Reshaping a helical minibinder against archaeal OsmC

The starting design was a 66-residue minibinder that laid its second and third helices against an archaeal osmotically inducible protein, OsmC.

Target sequence: MFGRVEWKGESKVDCFNEAGDCIEIDWDNGPTPVQIVLQMIGACSLADIQTGLKDREISRIYIELSGQRKTEAPKVFTAIEMNYFIEGDAPKRLARKLVEKSHEKYCTVSNMFKSTVDISSNVFVNGETC

Starting binder sequence: DEELVRRIRQADDSEMYRIIIGAGARVLDDEDQLEYIDRAADAKTKEESIQVLRNMMARAEEKRNQ

Backbone model:
């Protein structure tokens, strides 16, 4: 796996994968590197959820993430809460199962953190807790 | 089925899981989905993952013929 990160002046950075796809970050104004790390845990997990709900009538899937960090440097995450919101025709038991398994074994990004970060999740289908 | 088997042979662990659960979402009813998500998660090798896929597809075929 290859990546390139290039300073673009001031606090701005461009991040490239091997194919040349770009993510833009700004360490002063956002999105910051730490914000991106938090968001990519959600992006990875969301892929598992959407895949398990494929071919159902789903209008929206989103995740809200909040992270707690140490107060002194290095300010690493200590806990992350992930709130999953699914709108559409999703059985609650299926939605809960998909989230649980995504956290247990198969979100590559979140597994890199599990030994040092307390990750918790809540799942809502059409506004109701699963 | 043989295309999905080829994809599993080339995939990493997270990709193998998604291949199985994505196929299951297309062919299984709700209760079988729950079961085969567990079975996909429990598979430890590519060979085990391929066996889960084959069993899943056979289960779907069995129900289609009922």
């Amino acid at each position: 796996m290859f990546g390139r990160v290039e300073w673009k002046g001031e606090s701005k950075v461009d991040c490239f994968n091997e194919a040349g796809d770009c993510i833009e970050i700004d360490w002063d104004n956002g999105p910051t590197p730490v914000q991106i790390v938090l968001q990519m845990i959600g992006a990875c997990s969301l892929a598992d959820i959407q895949t398990g709900l494929k071919d159902r009538e789903i209008s929206r899937i989103y995740i809200e993430l909040s992270g707690q960090r140490k107060t002194e440097a290095p300010k690493v995450f200590t806990a992350i809460e992930m709130n999953y919101f699914i709108e559409g025709d999703a059985p609650k038991r299926l939605a809960r199962k998909l989230v649980e398994k995504s956290h247990e074994k198969y979100c590559t990004v979140s597994n890199m953190f599990k030994s040092t970060v307390d990750i918790s999740s809540n799942v809502f289908v059409n506004g109701e807790t699963c | 089925d043989e295309e999905l088997v080829r994809r599993i042979r080339q995939a990493d662990d997270s990709e193998m899981y998604r291949i199985i659960i994505g196929a299951g979402a297309r062919v299984l009813d709700d209760e079988d989905q729950l079961e085969y998500i567990d079975r996909a998660a429990d598979a430890k090798t590519k060979e085990e993952s391929i066996q889960v896929l084959r069993n899943m597809m056979a289960r779907a075929e069995e129900k289609r013929n009922q």

The second helix ran along target D48 to D55 and reached target Y106. The third covered target L94 and L98, while its acidic residues paired with target R56, R93, K97 and K101. All structures and binding effects here were computed, and none was measured. Each step altered the incumbent, meaning the best design up to that point.

The first step was I21N+R26Q+I37E. Binder I21 had rested on target T51, R26 on target D55 near the like charge of K54, and I37 on target K97, L98 and K101. Predicted binding fell sharply, and the starting design stayed. No reliable pose emerged, perhaps because two hydrophobic contacts had turned polar at once.

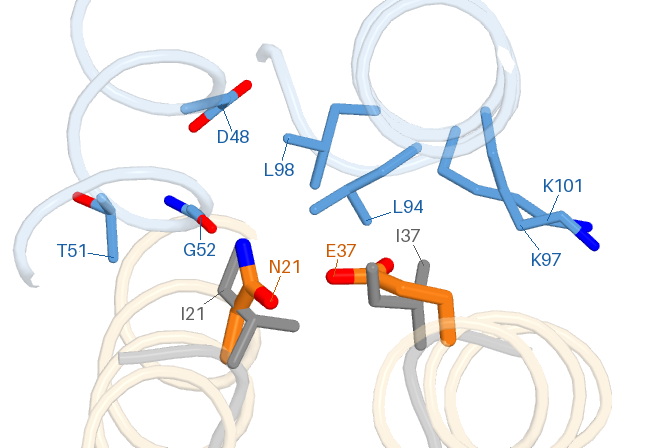
I37E and I21N near target T51, K97, L98 and K101, with old side chains gray, new ones orange and target residues blue. Only one of the repeated predictions is pictured each time, with dashes for its possible hydrogen bonds; the text follows the consensus of the predictions, so the two can differ.

In S14E+L34M+I37L, the outgoing serine had grazed target Y106 and T108, the leucine had lain on target R93, L94 and K97, and the isoleucine on target K97, L98 and K101. Predicted binding improved, making this the incumbent. Binder E14 hydrogen-bonded to target T108, and M34 kept the leucine's partners. Binder L37 traded target K101 for Y106, adding a backbone hydrogen bond to it. Longer reach at 14 and a better fit at 37 may both have helped.

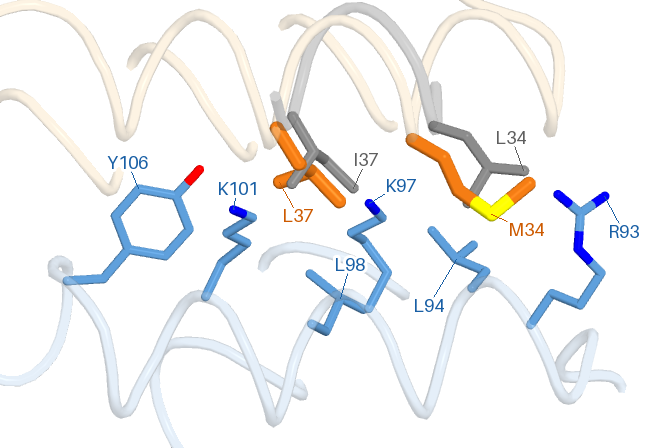
I37L and L34M with target R93, L94, K97, L98 and Y106.

Next came R26H+A40L. Binder R26 still sat near target K54, and A40 touched target Y106. The pair improved predicted binding and was carried forward. Binder H26 hydrogen-bonded to target D55, while L40 lay against target Y106. A largely neutral histidine probably eased repulsion from the lysine, and leucine offered the tyrosine ring more hydrophobic surface.

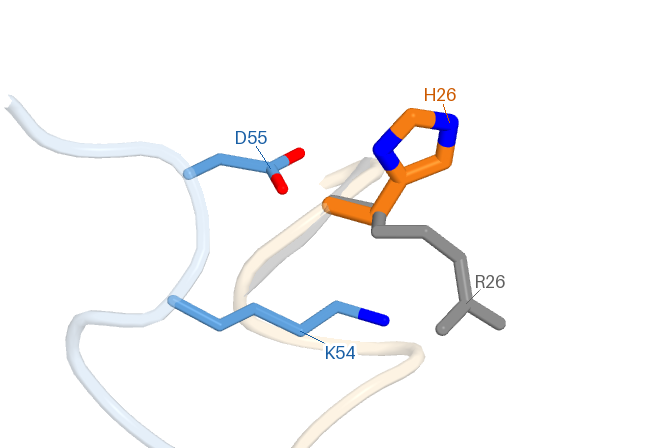
R26H beside target K54 and D55.

A25W+L37F enlarged the binder alanine on target G52 and the leucine on target K97, L98 and Y106. The result was a large reduction in predicted binding, so the incumbent held. The variant found no convincing placement. A helix can approach a glycine very closely, and bulky rings at either site may have forced the proteins apart.

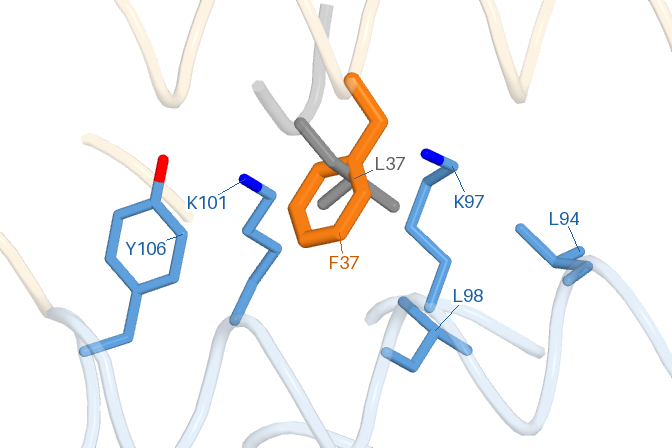
L37F among target L94, K97, L98 and Y106.

L37N+A43Y replaced that same leucine and a binder loop alanine whose backbone hydrogen-bonded to target K105. Predicted binding was greatly reduced, and the pair was dropped. With no dependable pose, the cause was uncertain, but asparagine seemed a poor partner for the nonpolar surface of target L98.

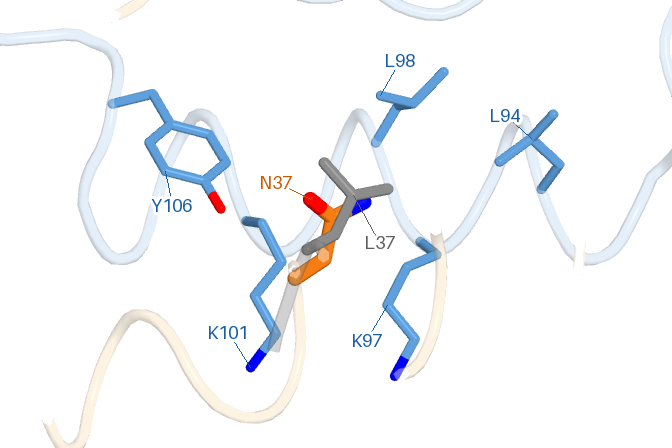
L37N, overlaid on the earlier pose, near target K97, L98 and Y106.

D13E+D30E lengthened two binder acids. D13 had no steady partner, whereas D30 formed a salt bridge with target R56 and touched target P91. With predicted binding improved, this became the incumbent. Binder E13 remained unengaged, and E30 kept the proline contact but lost the salt bridge. The contacts did not explain the gain.

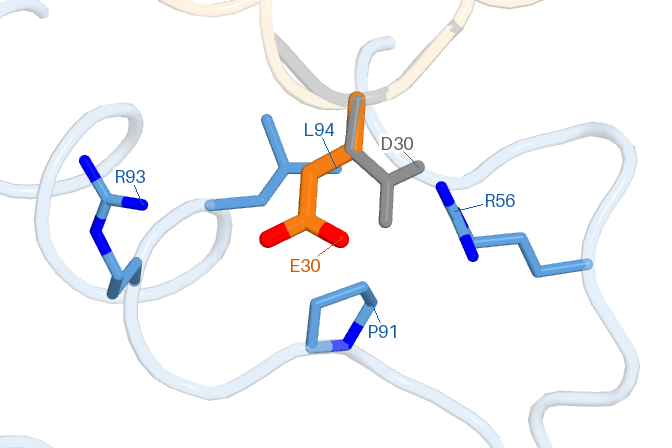
D30E near target R56 and P91.

I21Y+G22Q followed, where binder I21 had packed against target T51 and Y106, and G22 had skimmed target T51 and K54. Predicted binding dropped steeply, and neither change was kept. Both new residues packed against those same partners, but binder L37 lost its packing on target Y106, and E14 its packing on target T108. The added bulk may have shifted the helices.

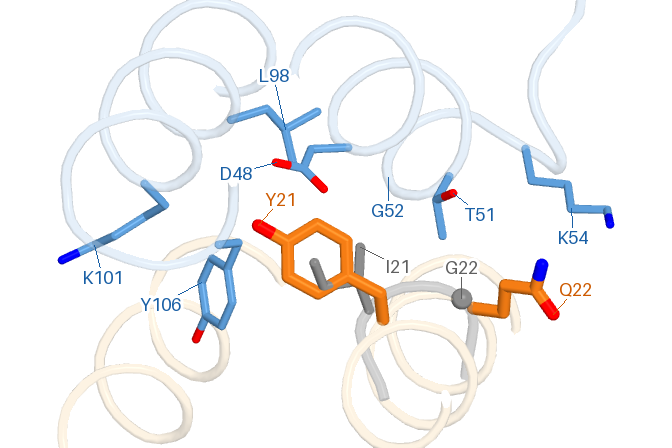
I21Y and G22Q with target T51, K54 and Y106.

M34Y+L40M changed the binder methionine on target R93, L94 and K97 and the leucine on target Y106. This reduced predicted binding and left the incumbent in place. Binder M40 still met the target tyrosine, but Y34 no longer reached target L94. A rigid ring may have followed that surface less well than a flexible chain.

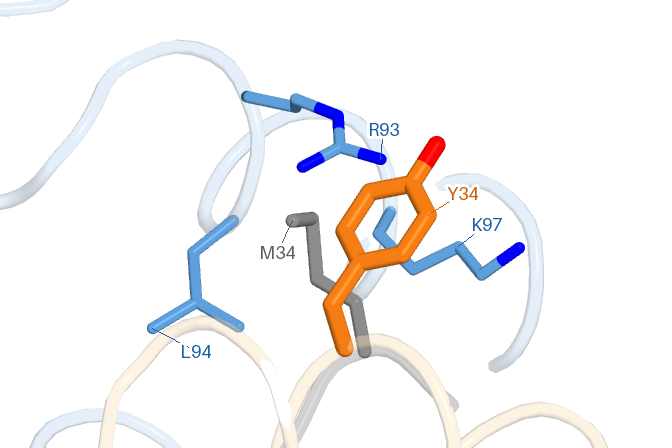
M34Y against target R93, L94 and K97.

With L40A+A43L, the residues replaced were binder L40, on target Y106, and A43, bonded through its backbone to target K105. Predicted binding was much reduced, and the variant was discarded. Both contacts survived, so they said little about why. Alanine presumably covered less of the tyrosine, though the loop leucine could also have been responsible.

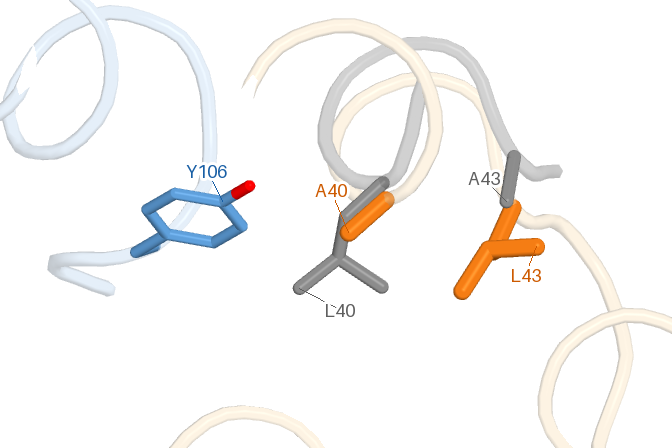
L40A and A43L near target Y106.

R18F+E31K+D38K involved binder R18, by then only brushing target T51, and two salt-bridging acids, E31 to target R93 and D38 to target K97 and K101. A large loss of predicted binding ruled it out, and no trustworthy pose remained. Setting two lysines against a positively charged face was the likeliest cause.

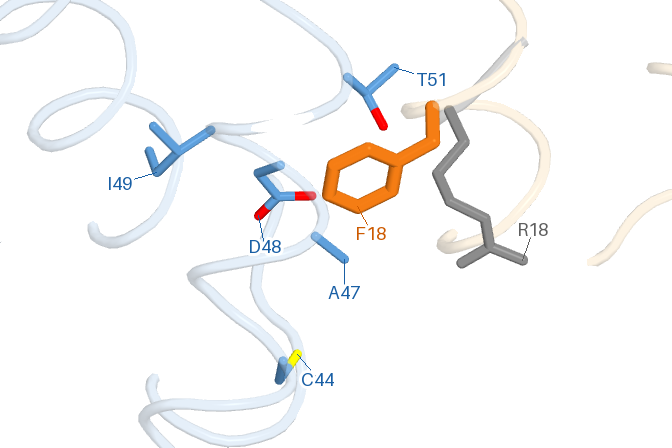
R18F, overlaid on the earlier pose, near target A47, D48 and T51.

Y17E+A25L exchanged the binder tyrosine lying on target K105 and Y106 and the alanine on target G52. Predicted binding was strongly reduced, so the incumbent stood. The binder could not be placed with confidence. Leucine may have crowded the target glycine, as suspected for tryptophan, while glutamate gave up an aromatic packing surface.

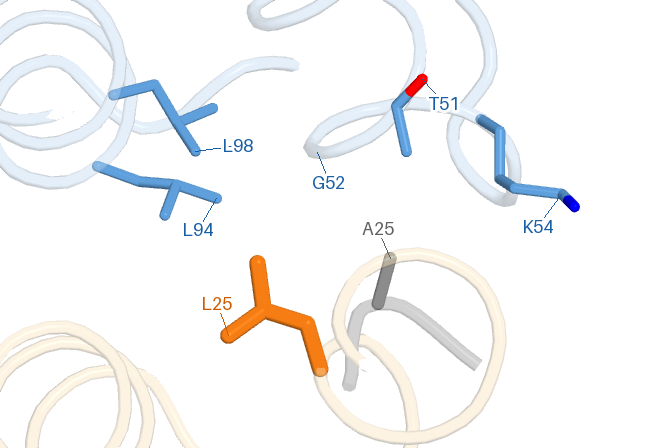
A25L near target T51, G52 and L94.

In Y17L+D38Q+A41H, binder Y17 had touched target K105 and Y106, D38 had paired with target K97 and K101, and A41 had nestled against target K101, K105 and Y106. Predicted binding again fell a long way, and the set was rejected. The pose was unresolved, but lost charge pairing, a missing ring and crowding at 41 were all plausible causes.

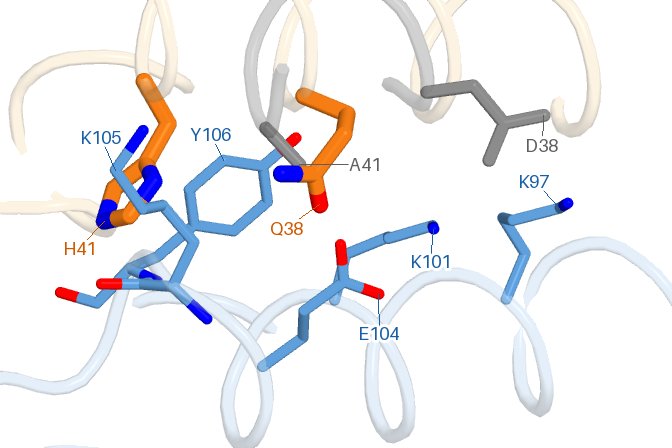
A41H and D38Q, overlaid on the earlier pose, with target K97, K101, K105 and Y106.

Q33T+A41K+D42Y altered that alanine again, along with binder Q33, which hydrogen-bonded to the backbone of target G52 and touched L94, and binder D42, near the like-charged target E104. The incumbent survived, as predicted binding was heavily reduced and no clear pose formed. Threonine may have been too short for the hydrogen bond, and lysine too large and positive between the target's own lysines.

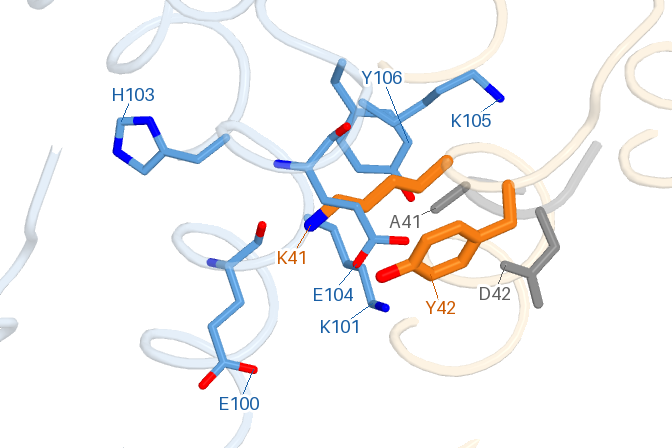
A41K and D42Y, overlaid on the earlier pose, with target K101, E104 and K105.

H26R+L37Q replaced the binder histidine bonded to target D55 and the leucine on target K97, L98 and Y106. The step reduced predicted binding severely and was not adopted. Binder R26 hardly reached target D55. Binder Q37 kept the backbone bond to target Y106 but stopped packing on it, again suggesting that this site preferred an aliphatic residue.

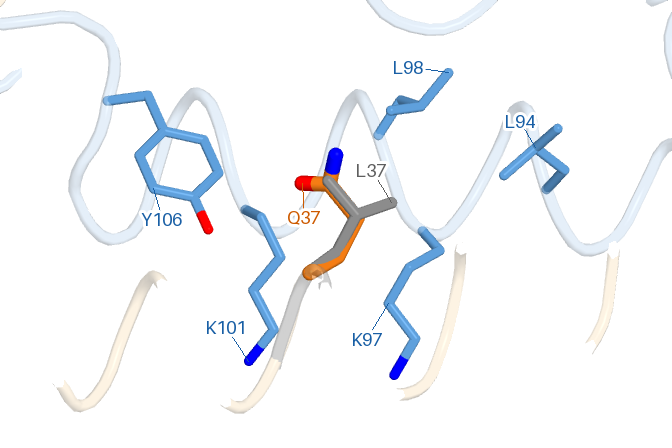
L37Q among target K97, L98 and Y106.

H26E+M34L+S49N changed that histidine, the binder methionine on target R93, L94 and K97, and a binder serine with no lasting contact. Predicted binding was reduced by a wide margin, and the variant, lacking a credible pose, was set aside. Leucine at 34 had been accommodated in the starting design, so suspicion fell more on a glutamate facing target D55.

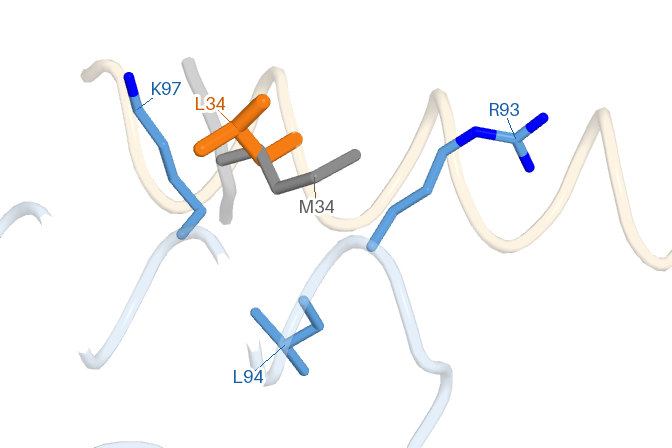
M34L beside target R93, L94 and K97.

I21N+M34V swapped the binder isoleucine on target T51 and Y106 and the methionine on target R93, L94 and K97. A large reduction in predicted binding kept the incumbent in place. Binder V34 retained those partners, while N21 hydrogen-bonded to the backbone of target D48 but left Y106. The new bond apparently did not repay the lost hydrophobic contact, although valine may have contributed too.

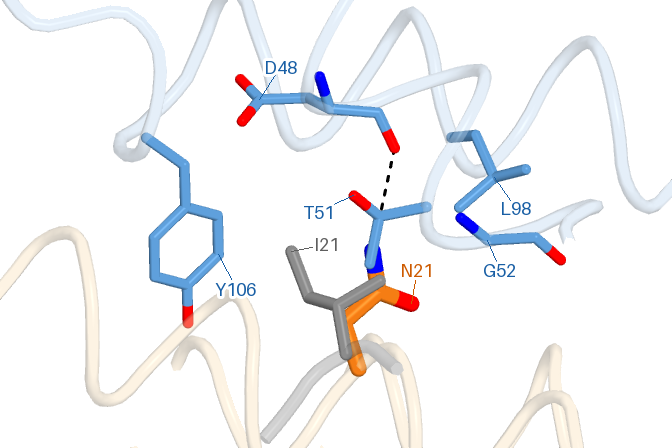
I21N with target D48, T51 and Y106.

R18N+H26N put asparagine in place of binder R18, which grazed target T51, and H26, bonded to target D55. Predicted binding was reduced, and the pair was not retained. Binder N18 only skimmed target A47, D48 and T51, and N26 made just glancing contact with target K54 and D55. Losing the histidine's hydrogen bond was a reasonable explanation.

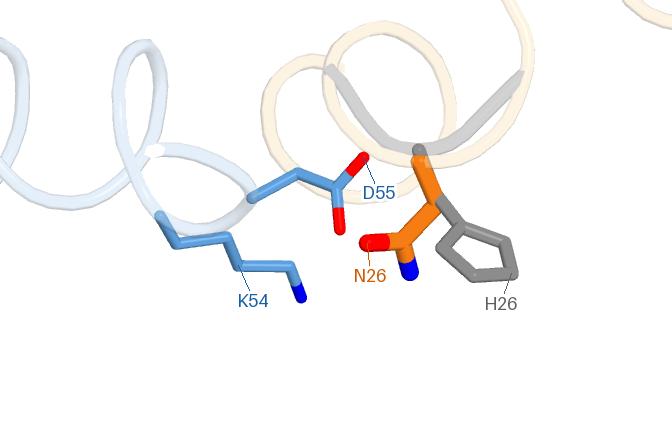
H26N beside target K54 and D55.

The best design overall came from the sixth step and carried D13E+S14E+R26H+D30E+L34M+I37L+A40L. Its predicted binding was greatly improved over the start, and its interface was modelled with confidence.

Final binder sequence: DEELVRRIRQADEEEMYRIIIGAGAHVLDEEDQMEYLDRLADAKTKEESIQVLRNMMARAEEKRNQ

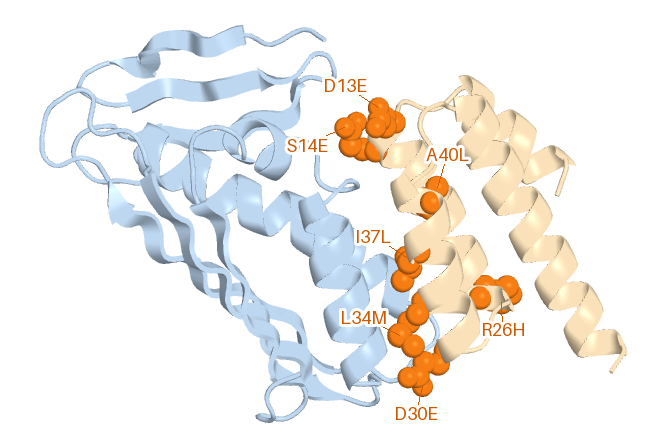
The whole final complex, with the target pale blue, the binder pale orange and side chains differing from the start as orange spheres.

Because changes always came in groups, the preferences at single positions remained inferences. The predictions favored a hydrophobic collar around target Y106, built from binder Y17, I21, L37 and L40, with L37 also on target L98 and M34 on target L94. They favored small residues at binder 25 and 41, where the helices came close to the target. Around this core they favored binder acids E31 and D38 facing target R93, K97 and K101, and hydrogen bonds from binder E14 to target T108, H26 to target D55 and Q33 to the target G52 backbone. On the binder, they argued against polar or aromatic residues at 21 and 37, bulk at 25 and 41, a charged residue at 26, and positive charge opposite the target's basic helix.